The target is an HMA domain-containing protein from Eubacteriales.

Target sequence: MGCCGHSNKDHSIVNTLNPQDGIVLKIEGMNCGHCKSSVEKALLKVPGVKQAEVDLAQKQAVVIGAVDRSILVKAVDEAGYRIINLP

Starting antibody Fv, numbered sequentially along each chain: VH: EVQLVQSGAEVKKPGSSVKVSCKASGYSFDYGYMHWVRQAPGQGLEWIGYIDPLYDLKKYAQKFQGRVTLTSDKSTSTAYMELSSLRSEDTAVYYCAREGDGGIGMAVWGQGTTVTVSS VL: DIQMTQSPSSLSASVGDRVTITCRASEHIDDELSWYQQKPGKVPKLLIYNADNLAEGVPSRFSGSGSGTDFTLTISSLQPEDVATYYCQHNGSVPFTFGQGTRLEIK

This is the structural model for those sequences.
């Protein structure tokens, strides 16, 4: 017995934001699923953030919203995680 | 290549403060975290803290919280470590070390600054 | 705070030997571990980053492995210039704790 027979167009299947559409933050020290949730919650609390998605394998977060990068960096730092600065 | 040149040796009395400088040259000062590490005579390496010069973010090992202050000056490409309330057990060589671009370990080390705390 | 425990604390080996040094983290740290070499009288030098990546200019006889809590530094064929103390370090989150070091000598 299969659990579903429908085409899955739901947002729940697409769980990776396009890095080209947002602000990309490189983050170290995210070693578990709790880390993903913690970082996403911290970013979503920032006014102007509409979406935030962490990719543990890529060690990054993609943030969609009208927000300054520096505010996002500080939010991640305050959550206890480290931003990697790239040229 | 990035080079790190530290200020000269210091002899200090207990209860005083020391401020060690670390001047970077070669590459952009801003993109790598600057770490501070010390090594007491005959002992291993001990991490003190880091500063992110780009966003002025700082973290310290709990042992040094309240006694250490890390700062940087982008205009001179110089990082500073100030350690206050010095004790004899603070006698050590103090290193600055810059992360490689992309967060690759402490790739470049200063020559070290010997701080001696004695009566 | 994450503790880093190295084994052995010291060892002696002959030129040409395969040398293995281990490092155990008290918590899962994924691959966020570095290895450093400090030759007598010298400043530390980065050997390995992210558990298994060779730093620039490091001879290919050095290699790193491991993930999670157990990590290994290997020297495939020991050379005289490899006399040093070796340190592992967790480098993903604060504090960036070093292991206590492993002193390697030529016998």
């Amino acid at each position: 017995m299969g659990c579903c027979g429908h085409s899955n167009k739901d947002h729940s299947i697409v769980n990776t934001l396009n890095p080209q559409d947002g602000i990309v933050l490189k983050i170290e020290g995210m070693n578990c699923g709790h880390c993903k949730s913690s970082v996403e919650k911290a970013l979503l609390k920032v006014p102007g953030v509409k979406q935030a998605e962490v990719d543990l394998a890529q060690k990054q977060a993609v943030v969609i919203g009208a927000v300054d990068r520096s505010i996002l960096v500080k939010a991640v730092d305050e959550a206890g995680y480290r931003i990697i600065n790239l040229p | 290549e990035v080079q790190l040149v530290q200020s000269g040796a210091e002899v200090k009395k207990p209860g005083s403060s020391v401020k060690v400088s670390c001047k970077a040259s070669g590459y952009s000062f801003d993109y790598g975290y600057m770490h501070w590490v010390r090594q007491a005579p005959g002992q291993g390496l001990e991490w003190i803290g880091y500063i992110d010069p780009l966003y002025d973010l700082k973290k310290y090992a709990q042992k040094f919280q309240g006694r250490v202050t890390l700062t940087s000056d982008k205009s001179t490409s110089t990082a500073y470590m100030e350690l206050s309330s010095l004790r004899s057990e603070d006698t050590a060589v103090y290193y600055c070390a810059r992360e490689g671009d992309g967060g690759i370990g402490m790739a470049v080390w200063g020559q070290g600054t010997t701080v001696t705390v004695s009566s | 705070d994450i503790q880093m425990t190295q084994s052995p604390s010291s060892l002696s080996a002959s030129v040409g030997d395969r040398v293995t040094i281990t490092c155990r983290a008290s918590e899962h740290i994924d691959d966020e571990l570095s290895w450093y070499q400090q030759k007598p009288g010298k400043v530390p030098k980065l050997l390995i980053y992210n558990a298994d990546n060779l730093a620039e200019g490091v001879p290919s006889r050095f290699s790193g492995s491991g993930s999670g809590t157990d990590f290994t530094l290997t020297i495939s064929s020991l050379q005289p210039e490899d006399v040093a103390t070796y340190y592992c370090q967790h480098n993903g989150s604060v504090p960036f704790t070093f292991g206590q070091g492993t002193r390697l000598e030529i016998k």

All structures and binding effects here are computed, not measured, and may be mistaken.

## Variant 1

Heavy Y50F and L57F alter CDR-H2, where Tyr50 rests against target Arg82 and Leu57 against target Asp77. By the model, this variant is much less likely to bind than the starting design, which remains the baseline. No reliable pose emerges. The missing hydroxyl or a bulky ring beside the aspartate could be responsible.

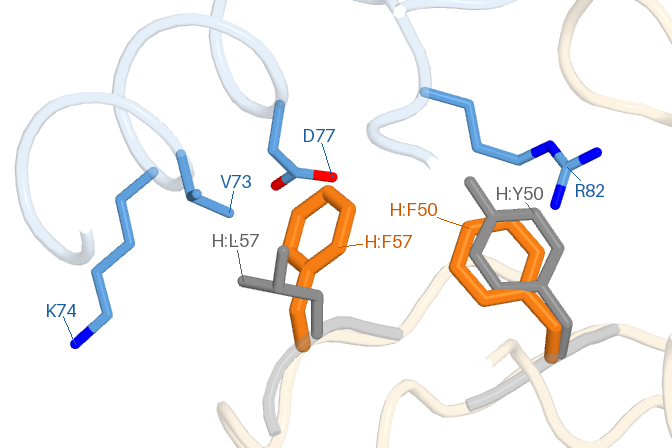
Heavy L57F and Y50F on the baseline pose near target Val73, Lys74, Asp77 and Arg82, with old side chains gray, new ones orange and target residues blue. The close-ups each come from a single predicted structure, whose polar contacts are dashed; only those that persist from model to model count as bonds in the text.

## Variant 2

Heavy Y33D, Y50F and K59P accompany light F96W. The three original aromatics lie against target Arg82, and heavy Tyr33 also hydrogen-bonds to the target Ile83 backbone. Heavy Lys59 forms a salt bridge with target Asp77. The model rates binding less likely and cannot place the variant confidently. Disturbing the arginine's surroundings while removing a salt bridge may cost too much.

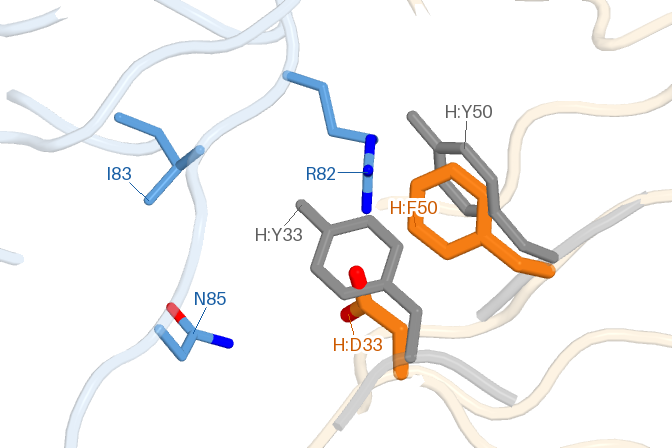
Heavy Y33D and Y50F on the baseline pose, near target Arg82, Ile83 and Asn85.

## Variant 3

Heavy Y50F and L54F come with light G92N and S93G. Heavy Tyr50 touches target Arg82, and heavy Leu54 touches target Asn85. In CDR-L3, Gly92 shares a backbone hydrogen bond with target Gly29, which Ser93 only grazes. Binding is predicted to be far less likely, and with no dependable pose the cause stays open.

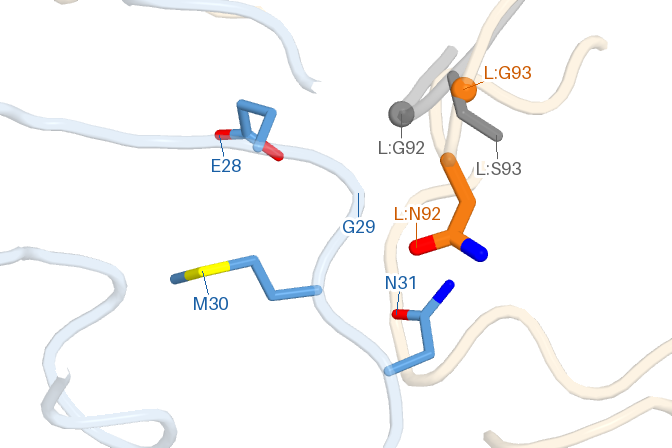
Light G92N and S93G on the baseline pose, beside target Glu28 to Asn31.

## Variant 4

The replacements are heavy Y55H and light N91T. Heavy Tyr55 contacts target Asn85 and the helix residues Ser70 and Val73, while light Asn91 hydrogen-bonds through its backbone to target Arg82. The variant is more likely to bind, by the model, and becomes the baseline.

Heavy His55 keeps the helix contacts but leaves Asn85, and light Thr91 only brushes Arg82. A smaller ring may suit the helix better, though this pair cannot separate the effects.

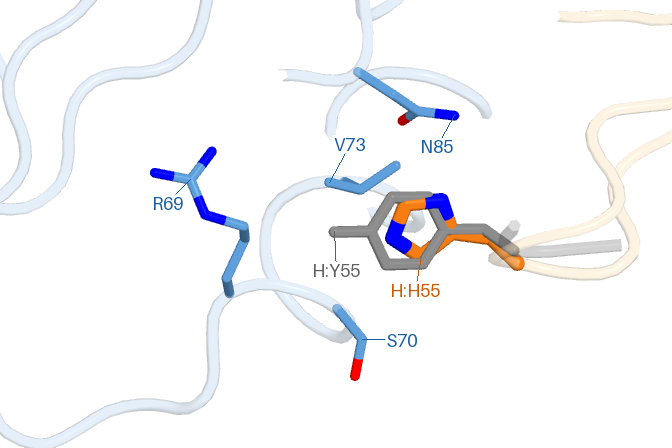
Heavy Y55H near target Arg69, Ser70, Val73 and Asn85.

## Variant 5

Light F96L replaces a CDR-L3 ring that leans on target Arg82. The model finds binding more likely, so Leu96 carries forward.

The leucine scarcely reaches the arginine, but contacts change elsewhere. Heavy Tyr33, Asp52 and His55 now meet target Leu86, which heavy Tyr31 leaves, and heavy Asp52 and Leu54 release target Asn85. Less bulk plausibly lets the interface settle differently.

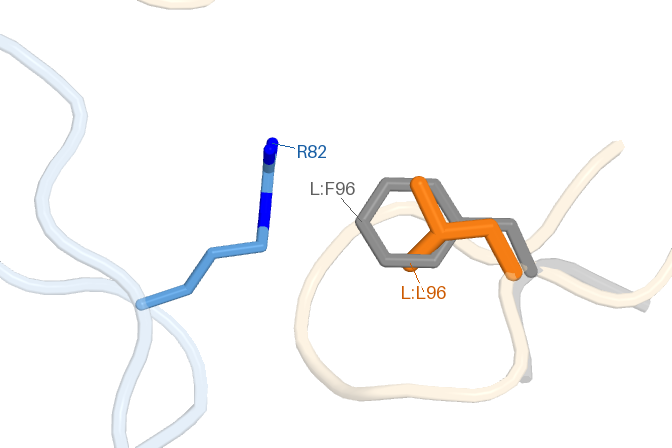
Light F96L beside target Arg82.

## Variant 6

Heavy Y31T, Y50K, D52N and L54N are combined. Tyr31 touches target Pro87, Tyr50 target Arg82 and Asp52 target Leu86, while Leu54 skims Leu86 and Pro87. The variant is computed to be much less likely to bind and has no trustworthy pose. A lysine beside the positive arginine is one suspect.

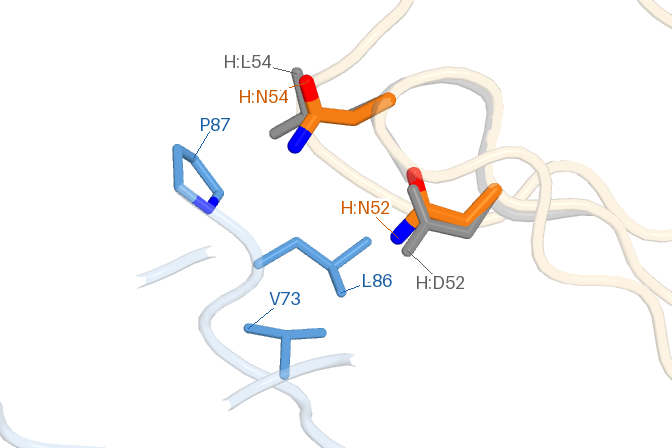
Heavy D52N and L54N on the baseline pose, near target Val73, Leu86 and Pro87.

## Variant 7

Heavy H55Y restores tyrosine where histidine contacts target Ser70, Val73, Lys74 and Leu86. By the model, binding becomes far less likely, so His55 stays.

The tyrosine keeps Ser70 and Val73 but trades Lys74 and Leu86 for Asn85, and neighboring heavy residues return to their starting contacts. This lone replacement shows that histidine is preferred in this background, perhaps because it fits more compactly against the helix.

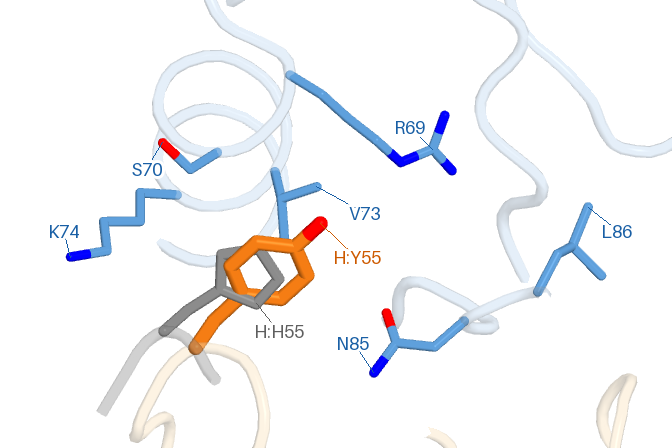
Heavy H55Y among target Arg69, Ser70, Val73, Lys74, Asn85 and Leu86.

## Variant 8

Heavy Y31D, D52Y and L57I join light S93N. Heavy Tyr31 touches target Pro87, heavy Asp52 target Leu86, and heavy Leu57 target Lys74 and Asp77. Light Ser93 has no stable partner. The model judges the variant more likely to bind, and all four replacements enter the baseline.

The pose shifts away from Leu86 contacts. Target Asn85 now lies against heavy Tyr52 and hydrogen-bonds to heavy Asp101 and the heavy Asp31 backbone. Heavy Ile57 keeps Asp77, and the heavy Asp56 backbone bonds to Lys74. Light Asn93 touches target Gly29 and bonds to the target Gly80 backbone. The added hydrogen bonds may explain the gain, but no single replacement can claim it.

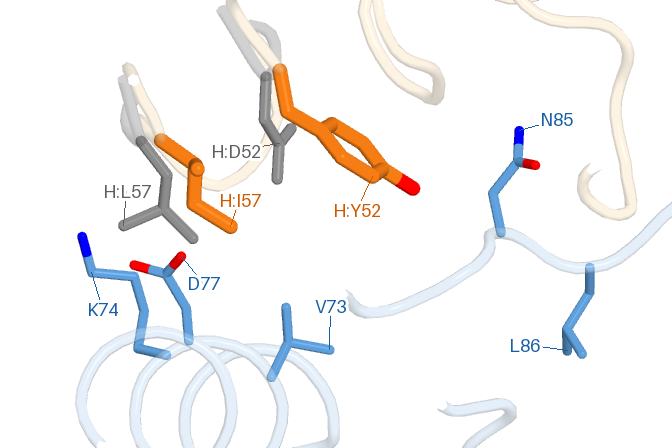
Heavy L57I and D52Y near target Val73, Lys74, Asp77, Asn85 and Leu86.

## Variant 9

Heavy D101E lengthens the CDR-H3 aspartate that hydrogen-bonds to target Asn85. Light G92R replaces a glycine now only loosely touching target Glu28, Gly29 and Arg82. Predicted binding is much less likely.

Heavy Glu101 moves to target Pro87, and heavy Gly102 also loses Asn85. Light Arg92 bonds to target Asn31 and the Gly29 backbone, but light Glu32 loses Asn31 and heavy Tyr33 loses Arg82. The longer side chains appear to displace more useful contacts than they add.

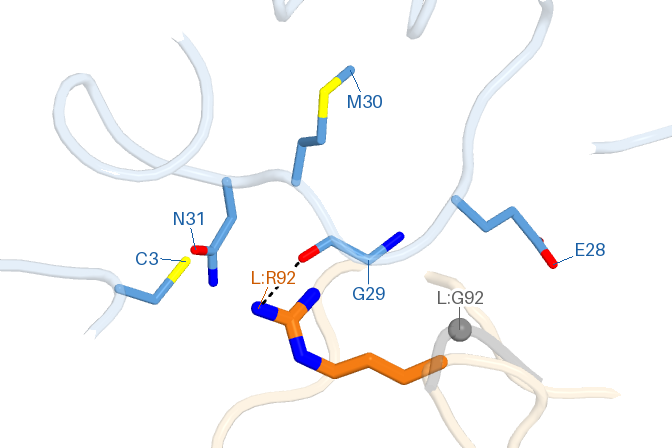
Light G92R near target Cys3 and Glu28 to Asn31.

## Variant 10

Heavy Y50F and I57L accompany light D30I and G92S. Heavy Tyr50 and Ile57 contact target Arg82 and Asp77 respectively, light Asp30 forms a salt bridge with Lys59 on a target strand, and light Gly92 skirts the target's Gly29 loop. The model makes this variant less likely to bind.

Heavy Leu57 retains Asp77, light Ile30 trades the salt bridge for target Asn31, and light Ser92 makes only glancing contacts. Heavy Phe50 hardly reaches Arg82, and heavy Tyr33 loses it. Both the lost charge pair and the looser hold on the arginine could contribute.

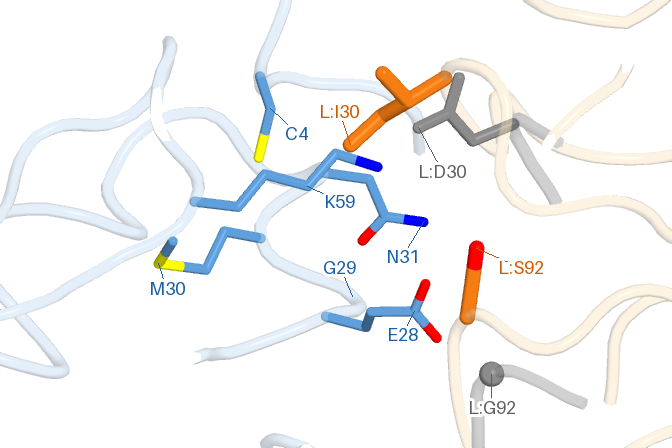
Light D30I and G92S near target Cys4, Glu28 to Asn31, and Lys59.

## Variant 11

Light G92K alone replaces the glycine that grazes target Glu28, Gly29 and Arg82. Binding is less likely, by the model.

The lysine makes only faint contacts. Light Thr91 gains a hydrogen bond to Glu28, but heavy Tyr33 loses Arg82, light Glu32 loses target Asn31, and light Asn93 loses Gly29. Since serine and arginine here accompany similar losses, a side chain of any size may unsettle the fit.

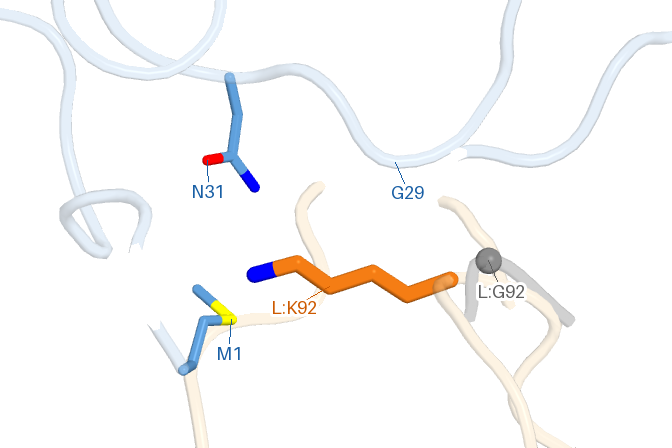
Light G92K near target Met1, Gly29 and Asn31, with the baseline binder laid onto the new pose.

## Variant 12

Heavy Y52I comes with light D31S, E32F and G92T. Heavy Tyr52 rests on target Asn85, and light Gly92 lies near target Gly29. Light Asp31 and Glu32 form salt bridges with target Lys59. Glu32 also bonds to target Asn31 and the Gly29 backbone, though it sits close to the like-charged target Glu28. The model considers binding far less likely.

The pose moves. Heavy Ile52 meets target Leu86, light Ser31 has no steady partner, light Phe32 lies against Glu28, Gly29 and Lys59, and light Thr92 touches Gly29. Heavy Tyr33 and Tyr50 both stop packing against target Arg82. Relieving the repulsion probably cannot repay the lost salt bridges and packing.

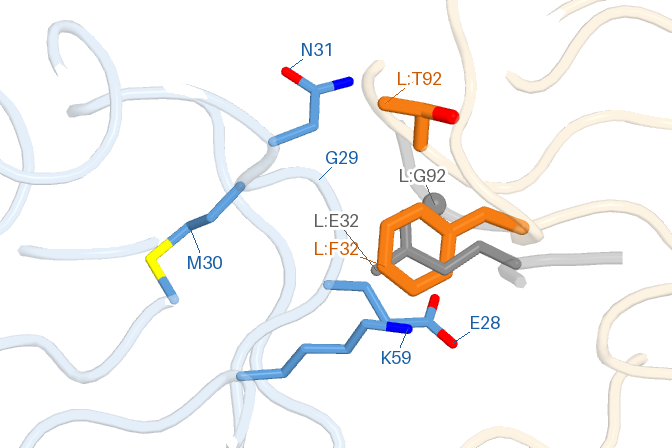
Light E32F and G92T near target Glu28 to Asn31, and Lys59.

## Variant 13

Heavy E99W joins light D30Y, N50I and T91W. Heavy Glu99 and light Asp30 form salt bridges with target Arg82 and Lys59 respectively. The light Thr91 backbone bonds to Arg82, and light Asn50 brushes target Glu28. This variant is much less likely to bind, by the model, and its pose is uncertain. Large rings may crowd the arginine while failing to replace the missing charges.

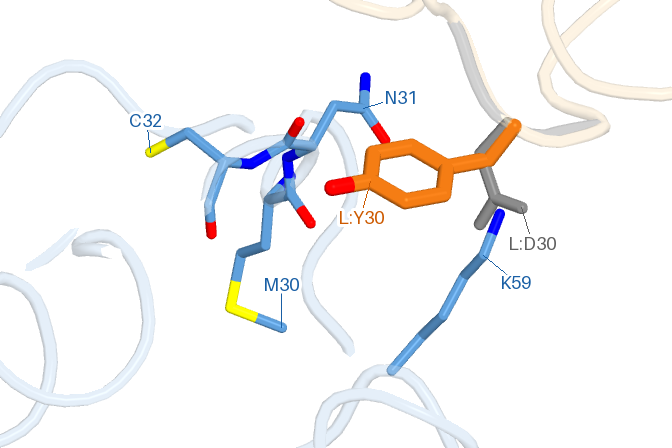
Light D30Y on the baseline pose, near target Met30, Asn31, Cys32 and Lys59.

## Variant 14

Heavy D31Y and G102V change residues in CDR-H1 and CDR-H3 whose backbones hydrogen-bond to target Asn85. The prediction is that binding is far less likely, with no credible pose. Branched valine may obstruct the close approach glycine allows, although the tyrosine could share the blame.

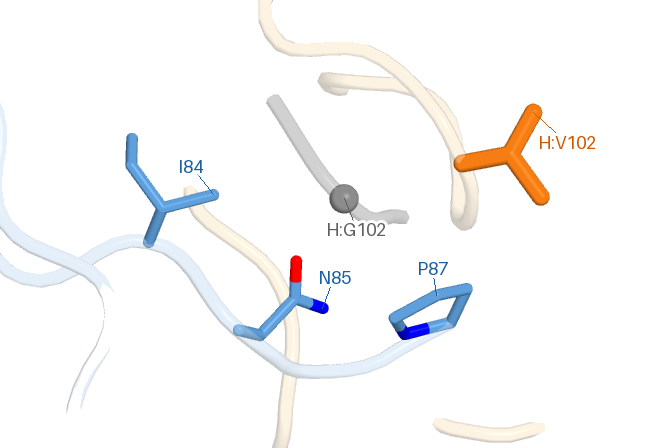
Heavy G102V on the baseline pose, near target Ile84, Asn85 and Pro87.

## Variant 15

Light N93V replaces the asparagine that touches target Gly29 and bonds to the target Gly80 backbone. By the model, binding is about equally likely, and the baseline keeps Asn93. Valine retains the Gly29 contact without the hydrogen bond, suggesting that bond is dispensable.

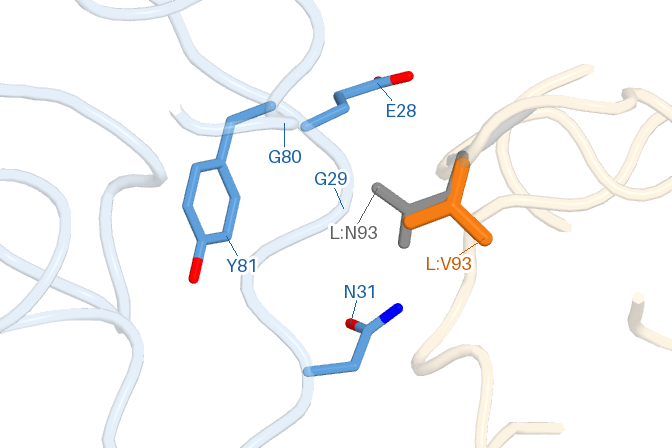
Light N93V near target Glu28, Gly29, Asn31, Gly80 and Tyr81.

## What the target favors

Variant 8 is the best overall, predicted to be far more likely to bind than the start and with a confidently modelled interface. It carries heavy Y31D, D52Y, Y55H and L57I, and light N91T, S93N and F96L.

Final sequence: VH: EVQLVQSGAEVKKPGSSVKVSCKASGYSFDDGYMHWVRQAPGQGLEWIGYIYPLHDIKKYAQKFQGRVTLTSDKSTSTAYMELSSLRSEDTAVYYCAREGDGGIGMAVWGQGTTVTVSS VL: DIQMTQSPSSLSASVGDRVTITCRASEHIDDELSWYQQKPGKVPKLLIYNADNLAEGVPSRFSGSGSGTDFTLTISSLQPEDVATYYCQHTGNVPLTFGQGTRLEIK

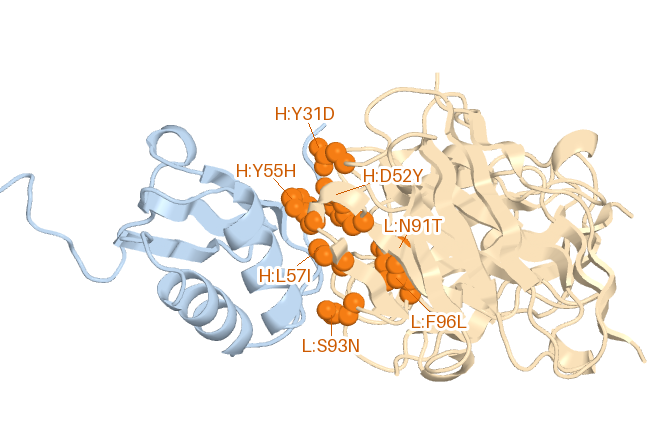
The final complex, with the target pale blue, the binder pale orange and side chains that differ from the start as orange spheres.

The predictions favor holding target Arg82 with heavy Tyr33, Tyr50 and an acid at heavy 99, with leucine preferred over phenylalanine at light 96. Target Asn85 is served by the heavy Tyr52 ring, the short acid heavy Asp101, and the backbones of heavy Asp31 and Gly102. Along the target helix, the model prefers histidine to tyrosine at heavy 55, and heavy Ile57 and Lys59 meet target Asp77. Acids at light 30 to 32 complement target Lys59, while light 93 accepts asparagine or valine.

The predictions argue against a side chain at light 92, and against removing salt bridges, replacing heavy Tyr50 or enlarging heavy 101 and 102. Only the first of these warnings is backed by a replacement tested alone.